The target is a universal stress protein from Dialister, and the sequence used here may be just one domain of it.

Target sequence: MDIKKILVPIDGSDASERAFSYAVAFAKKTAAELILLYVVDADVLMYPVYRVSLAETDTASVKKKGEDILALYAQDAPEDVKVRRMVTIGVPGSSIIRTAEAEGVDLIVMGNSGKGSVSSFVMGSVSHYTVHHAKCPVLIVK

The site is largely helical, with nearby loops and a little strand, and it mixes hydrophobic side chains with charged ones. The binder is a nanobody, numbered sequentially along its chain rather than by an antibody scheme.

Starting nanobody: EVQLVESGGGVVQPGGSLRLSCVASRISSILHLMAWYRQTPGNQRDWLATIVGRRRTAYADSVKGRFTVSRDNAKNTVYLQMNSLRPEDTALYYCRDERTSYWGQGTLVTVSS

Computed backbone of the complex, before any changes:
């Protein structure tokens, strides 16, 4: 069992913060690389339909913002933990699964709840989807 | 849809302090990824500070050490504490929800004798 790549979905919530902390500790002990993933929810970009079409959305600017957000997490990681940042646009659950497969991730570490401050006793829809569809182990941090 | 309301602007002498507030109008809004910007006439809005989650912050060099961003989740509010104000800090100050790219209406800060 050789864990070389750990995927950590980040959404700014307290739950993802705890997941990040656990993933750092785990990566430090295993010498694994952390891949921090920020998913720009496509529904958020499309919700005000009258604003713009997808063709008129500045996806480079949206991705740059996501990368800057992830940099705030990366700078808190110890120097001996290798961290890479990834930003995608899409549906959070499926984006996590597709990224894990494309990157050959050995472990997904994520929070129990997602956006919207769902109760810590109820698994959020993103974490539930990820547990059911992932082809690698998923560690849910409460 | 999130609506943001900035407040706390006003007139202050050089060296003074002000605390700006940014309140989300919808009770269910979560201010996970927020930033402060400012704008002078004829110029683009300049980024000042970002807060992610409860405590992860970043600052523009021009304000680092003088400005502090913070949040109070119970009040659904993000703050910008501005100390050691200078005349060049005179501007219209905006908060922004970085996830949705929504802006507030702005609050005017004037630093003058």
């Amino acid at each position: 069992m050789d864990i070389k790549k750990i995927l950590v979905p980040i959404d700014g919530s307290d739950a993802s913060e705890r997941a990040f902390s656990y993933a750092v500790a785990f990566a430090k002990k295993t010498a694994a690389e952390l891949i921090l993933l920020y998913v720009v929810d496509a529904d958020v970009l499309m919700y005000p339909v009258y604003r713009v079409s997808l063709a008129e959305t500045d996806t480079a600017s949206v991705k740059k913002k996501g990368e800057d957000i992830l940099a705030l997490y990366a700078q808190d990681a110890p120097e001996d933990v290798k961290v890479r940042r990834m930003v995608t646009i899409g549906v959070p659950g499926s984006s996590i699964i597709r990224t894990a497969e494309a990157e050959g991730v050995d472990l997904i570490v994520m929070g129990n709840s997602g956006k919207g401050s769902v109760s810590s006793f109820v698994m959020g829809s993103v974490s539930h989807y990820t547990v059911h569809h992932a082809k690698c182990p998923v560690l849910i941090v409460k | 849809e999130v609506q943001l309301v900035e407040s706390g602007g006003g007139v202050v002498q050089p060296g003074g302090s002000l605390r700006l507030s940014c309140v989300a109008s919808r009770i269910s809004s979560i201010l996970h990824l927020m930033a402060w910007y400012r704008q002078t006439p004829g110029n683009q809005r300049d980024w000042l500070a970002t807060i992610v989650g409860r405590r992860r912050t970043a600052y523009a060099d021009s304000v680092k050490g003088r400005f502090t961003v913070s949040r109070d989740n119970a009040k659904n509010t993000v703050y910008l504490q501005m100390n050691s104000l200078r005349p060049e800090d005179t501007a219209l100050y905006y908060c922004r929800d970085e996830r949705t790219s929504y802006w507030g209406q702005g609050t005017l800060v004037t630093v003058s004798s």

In the starting model, the binder's CDR1 rests against target Gly12, Ser13, Tyr38 and Ile69. CDR2 meets target Ile69, Leu72, Tyr73 and nearby acidic residues, while CDR3 and framework Tyr37 meet target Lys65. Every structure here is computed, and each verdict on binding is a prediction drawn from the modeled interface, not a measurement. Each mutant is compared with the current lead, initially this starting design.

## Positions 52 and 100

What happens when Val52Gly in CDR2 is combined with Thr100Val in CDR3? The mutant ranks far worse. Binder Val52 sits against target Ile69, Leu72 and Tyr73, whereas Thr100 only grazes target Val44. Stripping the side chain from that hydrophobic patch is a plausible cause, but the mutant cannot be placed reliably and the mutations are not separated.

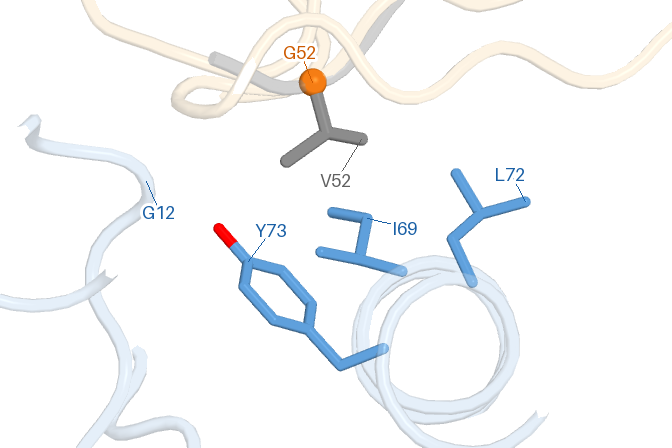
Val52Gly, with the mutant laid onto the earlier pose, showing the old side chain in gray, the new residue in orange and target Ile69, Leu72 and Tyr73 in blue. The close-ups each come from a single predicted structure, whose polar contacts are dashed; the text counts only contacts that most of the models share.

## Positions 30 and 58

How does the design respond to Ile30Gly in CDR1 and Ala58Arg in CDR2? It ranks better and becomes the current lead. Where alanine hardly reached target Leu72, Arg58 lies against it and forms a salt bridge with target Asp68. Position 30 goes from no steady contact to brushing target Gly116. The arginine offers the more obvious explanation, though either mutation could contribute.

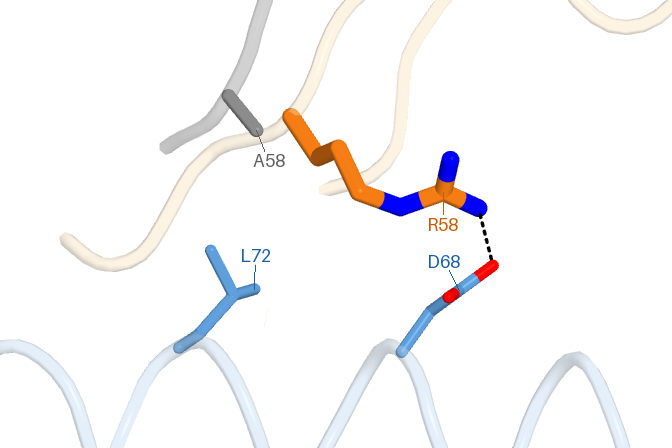
Ala58Arg beside target Asp68 and Leu72.

## Positions 29, 33 and 56

What do Ser29Asp and Leu33Glu in CDR1 do alongside Arg56Pro in CDR2? They bring a large predicted loss, with no dependable pose. In the lead, Ser29 is peripheral, Leu33 touches target Tyr38 and Ile69, and Arg56 pairs with target Glu17 and Asp76. Putting a charge on a hydrophobic surface and removing salt bridges could both be costly.

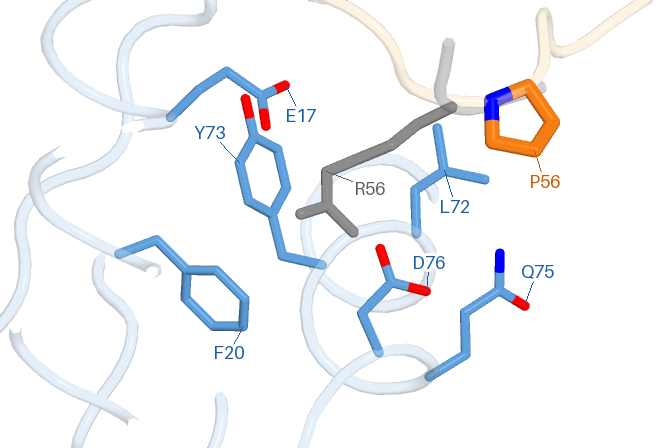
Arg56Pro with target Glu17, Leu72, Tyr73 and Asp76.

## Positions 30 and 98

How do Gly30Ala in CDR1 and Glu98Phe in CDR3 fare? The calculation strongly disfavors them. Phe98 lies against target Tyr38, Lys65 and Ile69, but cannot keep glutamate's salt bridge to that lysine. Position 30 loses its faint contact, and binder Arg58 stops packing against target Asp68. The added hydrophobic contact apparently does not repay these losses.

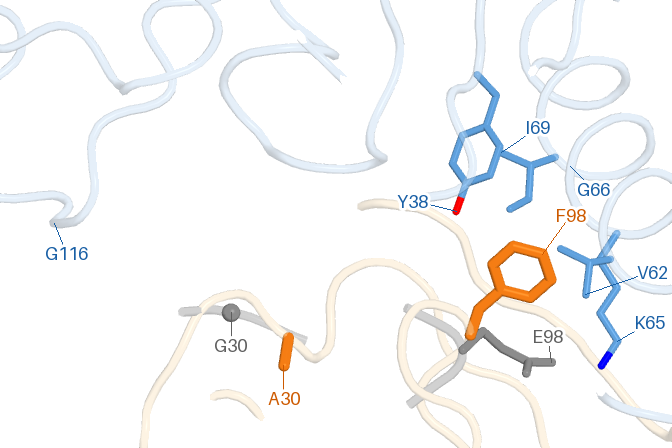
Glu98Phe and Gly30Ala with target Tyr38, Lys65, Ile69 and Gly116.

## Positions 31, 33 and 99

What comes of Leu31Val and Leu33Ile in CDR1 with Arg99Lys in CDR3? The result is a predicted gain, and all three are carried forward. Position 31 still has no steady contact, Ile33 meets target Tyr38 and Ile69 as leucine did, and Lys99 skims target Val44 while dropping arginine's other faint contacts. These small differences do not explain the gain.

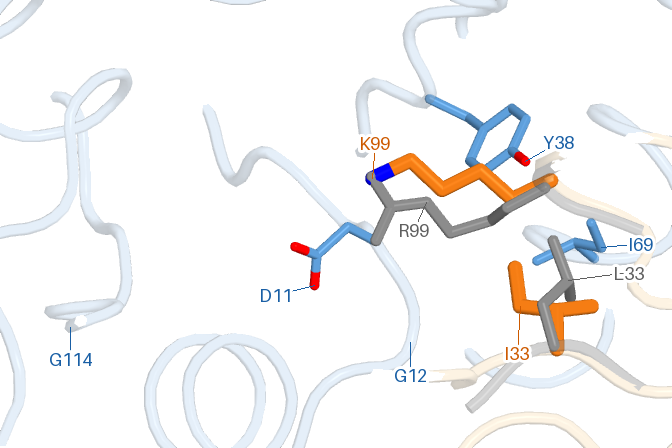
Leu33Ile and Arg99Lys near target Asp11, Tyr38 and Ile69.

## Positions 52, 56 and 96

Where does a mutant with Val52Ile and Arg56Glu in CDR2 and Arg96Gly in CDR3 land? Far below the current lead, and without a trustworthy pose. Glu56 would face target Glu17 and Asp76, turning attraction into repulsion. Removing binder Arg96 might ease its repulsion with target Lys65, but any such benefit is outweighed.

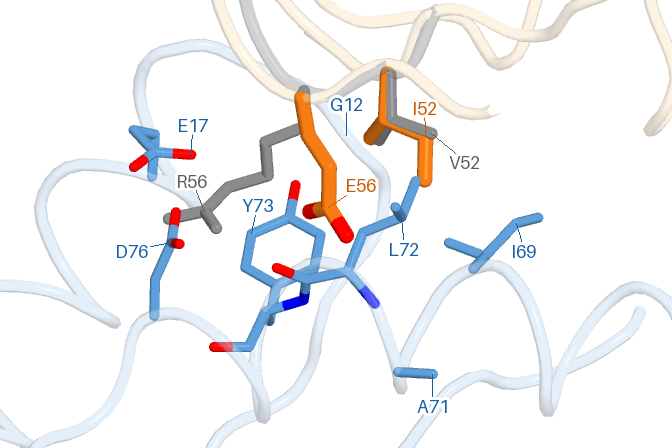
Arg56Glu and Val52Ile, laid onto the earlier pose, with target Glu17, Ile69, Leu72, Tyr73 and Asp76.

## Position 52

What does Val52Arg do on its own? It ranks far worse. The arginine forms salt bridges with target Glu17 and Asp76, the partners of binder Arg56 in the lead, but leaves target Ile69, and the nanobody adopts a different pose. A long, charged side chain seems unable to fill valine's compact hydrophobic role.

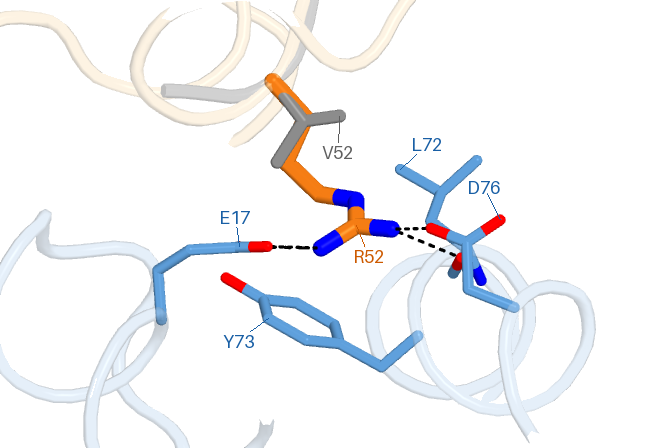
Val52Arg, with the old binder laid onto the new pose, beside target Glu17, Leu72, Tyr73 and Asp76.

## Position 101

How does Ser101Met in CDR3 compare? The calculation favors it, making it the current lead. Serine scarcely reached target Val44, while the longer, nonpolar methionine settles against both Val44 and Leu45. Elsewhere, framework Arg45 and Trp103 gain contact with the target's Val52, and binder Arg96 pairs with target Glu56. Filling this patch may help seat that whole side of the nanobody.

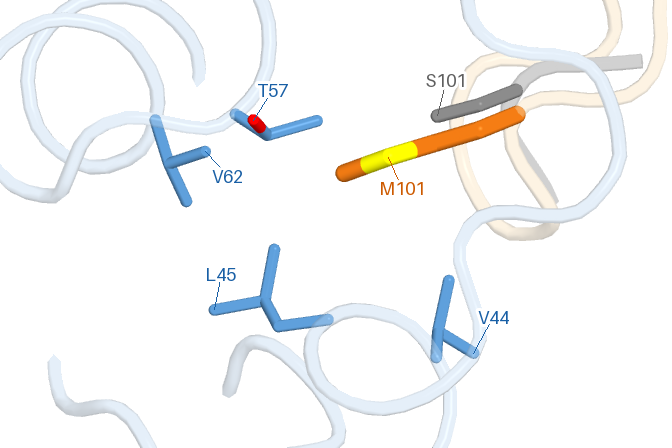
Ser101Met beside target Val44 and Leu45.

## Positions 52 and 55

What follows from Val52Glu and Arg55Gly in CDR2? A large predicted loss follows, and the pose is uncertain. Glutamate would bring charge to the patch of target Ile69, Leu72 and Tyr73, while glycine cannot keep the salt bridge Arg55 now makes with target Asp76. Either could be responsible.

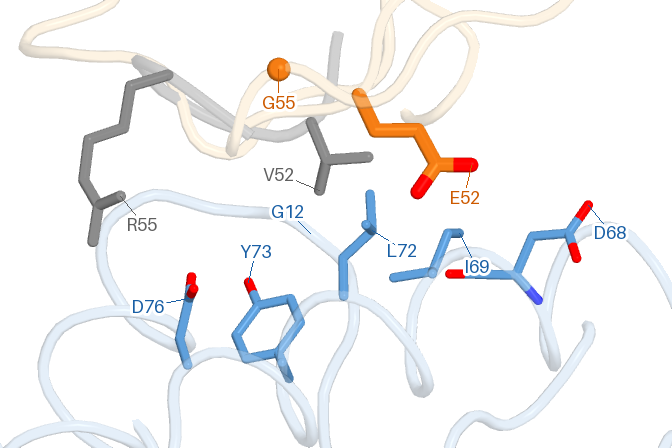
Val52Glu and Arg55Gly with target Ile69, Leu72, Tyr73 and Asp76.

## Leucine at position 56

What is the effect of Arg56Leu alone? The mutant is strongly disfavored. Leucine touches target Tyr73 and Asp76, but gives up the salt bridges to Glu17 and Asp76 and a hydrogen bond to the Leu72 backbone. Binder Arg45 and Trp103 also leave target Val52, although binder Tyr102 finds target Arg51. Packing alone appears insufficient at position 56.

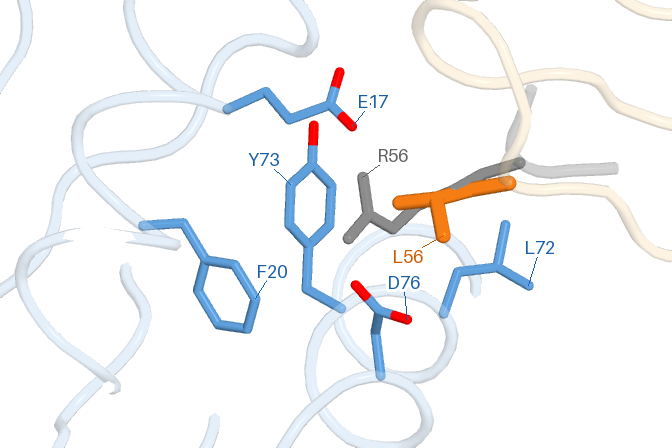
Arg56Leu among target Glu17, Leu72, Tyr73 and Asp76.

## Position 99

Which way does Lys99Phe in CDR3 move the ranking? It ranks worse. Lysine only brushes target Tyr38 and Val44, whereas phenylalanine presses against target Asp41, probably a poor partner for a nonpolar ring. The salt bridge between binder Arg55 and target Asp76 also disappears.

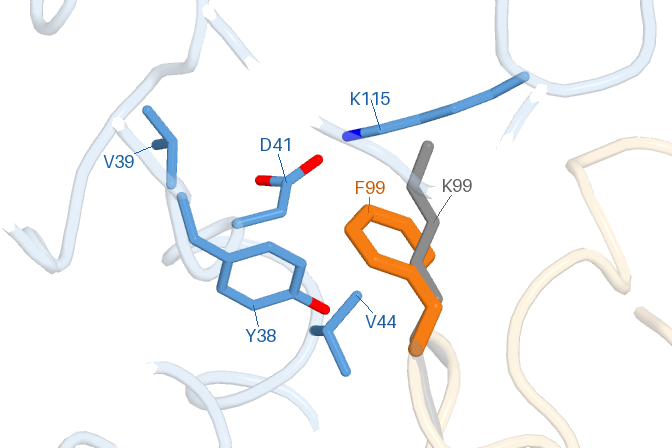
Lys99Phe near target Tyr38, Asp41 and Val44.

## Position 31

What if Val31Leu restores the original CDR1 residue? The ranking is essentially unchanged, and the lead keeps valine. Neither side chain holds a steady contact with the target. This suggests that the earlier gain involving Leu31Val owed more to Leu33Ile, Arg99Lys or both.

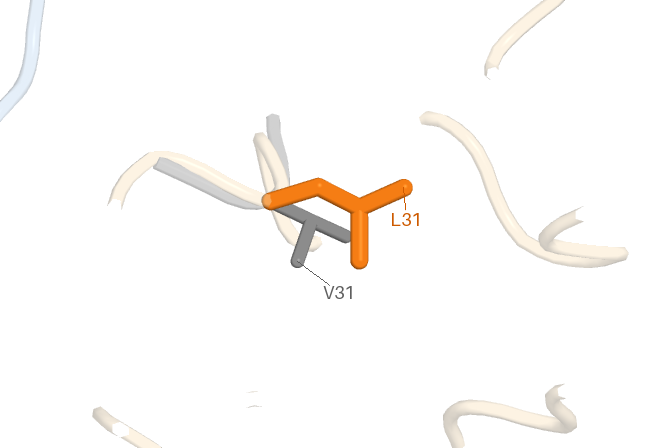
Val31Leu, with no target residue close enough to draw.

## Glutamine at position 56

How does the polar but neutral Arg56Gln perform? It gives a large predicted loss. Glutamine retains only the contact with target Tyr73, and binder Arg58 no longer packs against target Asp68. Taken with the leucine result, this implies that position 56 needs arginine's positive charge and reach.

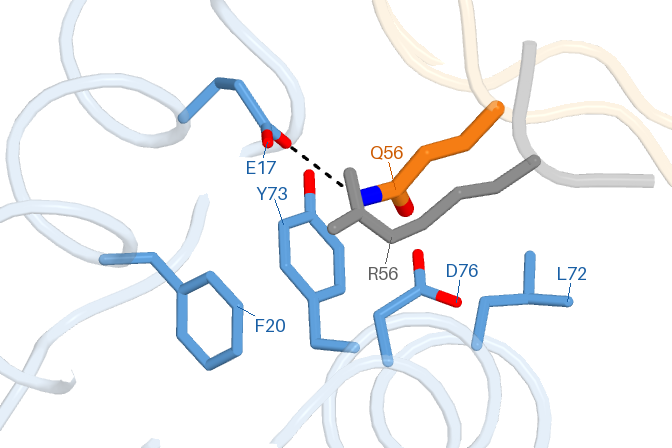
Arg56Gln with target Glu17, Leu72, Tyr73 and Asp76.

## Positions 30 and 98 revisited

What about Gly30Thr with Glu98Met? This pair ranks far worse. Thr30 loses glycine's light touch on target Lys115. Met98 makes a backbone hydrogen bond with target Tyr38 and lies against target Lys65, but that lysine loses both its salt bridge and its hydrogen bond with binder Tyr37. The framework also lets go of target Val52. New contacts from binder Lys99 and Met101 apparently cannot compensate.

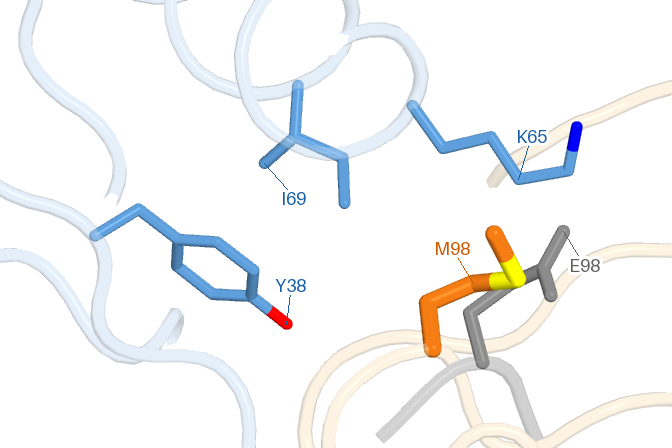
Glu98Met beside target Tyr38, Lys65 and Ile69.

## Positions 32, 52 and 55

How does His32Leu in CDR1 combine with Val52Ser and Arg55Met in CDR2? The calculation heavily disfavors the combination. Leu32 loses histidine's contacts with target Gly12, Ser13 and the Gly114 backbone. Ser52 only skims the helical patch, and Met55 gives up the pairing with target Asp76. The pose shifts, bringing binder Arg54 near the like-charged target Arg18, and no single mutation can be blamed.

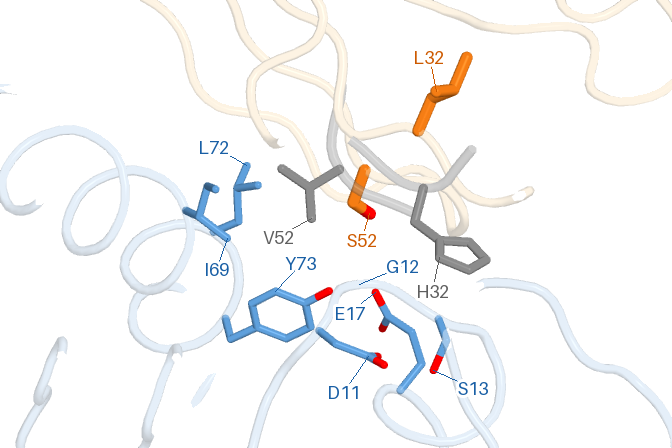
Val52Ser and His32Leu with target Gly12, Ser13, Ile69, Leu72 and Tyr73.

## Positions 29 and 33

What do Ser29Gly and Ile33Leu do in CDR1? They rank worse. Position 29 loses a glancing contact with target Lys115, Leu33 still meets target Tyr38 and Ile69, and binder Arg55 loses its salt bridge to target Asp76. A preference for isoleucine's shape would fit the earlier result, but position 33 has not been changed alone.

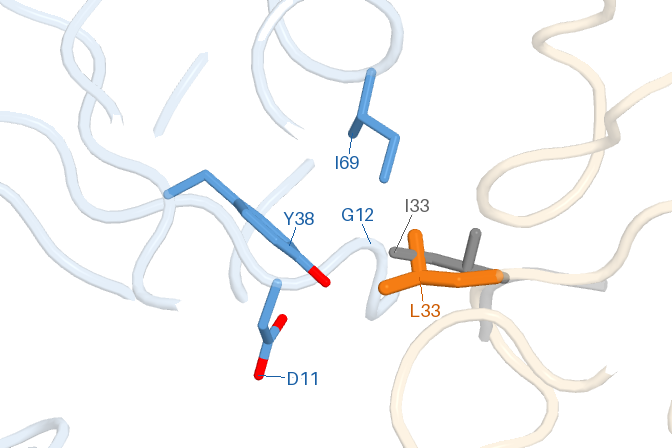
Ile33Leu beside target Tyr38 and Ile69.

## Positions 33, 54 and 101

Where do Ile33Leu, Arg54Glu and Met101Ile, one in each CDR, leave the design? They produce a large predicted loss. Leu33 keeps target Ile69 but not Tyr38, Glu54 loses arginine's salt bridge to target Asp14, and Ile101 reaches target Val44 but not Leu45. The framework contacts with target Val52 vanish too. Each mutation may contribute.

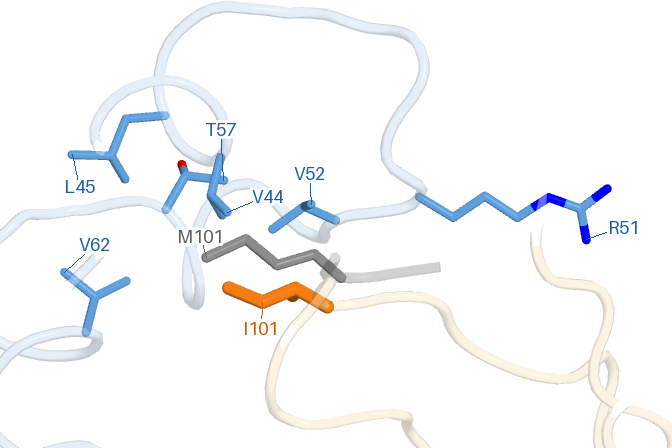
Met101Ile near target Val44, Leu45 and Val52.

## What the predictions favor

The best design is the lead established by Ser101Met, which also carries Ile30Gly, Leu31Val, Leu33Ile, Ala58Arg and Arg99Lys. It ranks far better than the start, and its interface is predicted with confidence.

Final nanobody: EVQLVESGGGVVQPGGSLRLSCVASRISSGVHIMAWYRQTPGNQRDWLATIVGRRRTRYADSVKGRFTVSRDNAKNTVYLQMNSLRPEDTALYYCRDEKTMYWGQGTLVTVSS

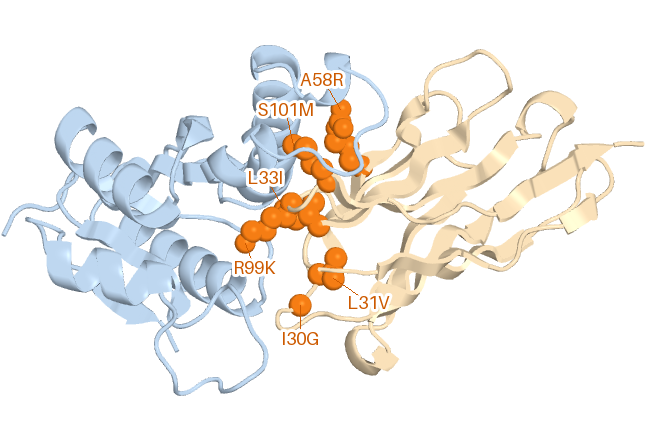
The whole final complex, with the target pale blue, the binder pale orange and side chains that differ from the start shown as orange spheres.

The predictions favor a CDR2 with a compact hydrophobic residue surrounded by positive charge. Binder Val52 covers target Ile69, Leu72 and Tyr73, while arginines at 54, 55, 56 and 58 reach the target's acidic Asp14, Glu17, Asp68 and Asp76. Among these arginines, the evidence is clearest for Arg56, where neither leucine nor glutamine substitutes.

In CDR3, the calculation favors a long nonpolar methionine at 101 against target Val44 and Leu45, and probably an acid at 98 facing target Lys65. In CDR1, His32 against the target's loops and Ile33 against target Tyr38 and Ile69 look worth keeping, though they were changed only in combinations. Position 31 accepts valine or leucine.

The predictions argue against charged or very small residues at binder position 52, acids in place of the CDR2 arginines, phenylalanine at 99, and trading a salt bridge for extra hydrophobic contact.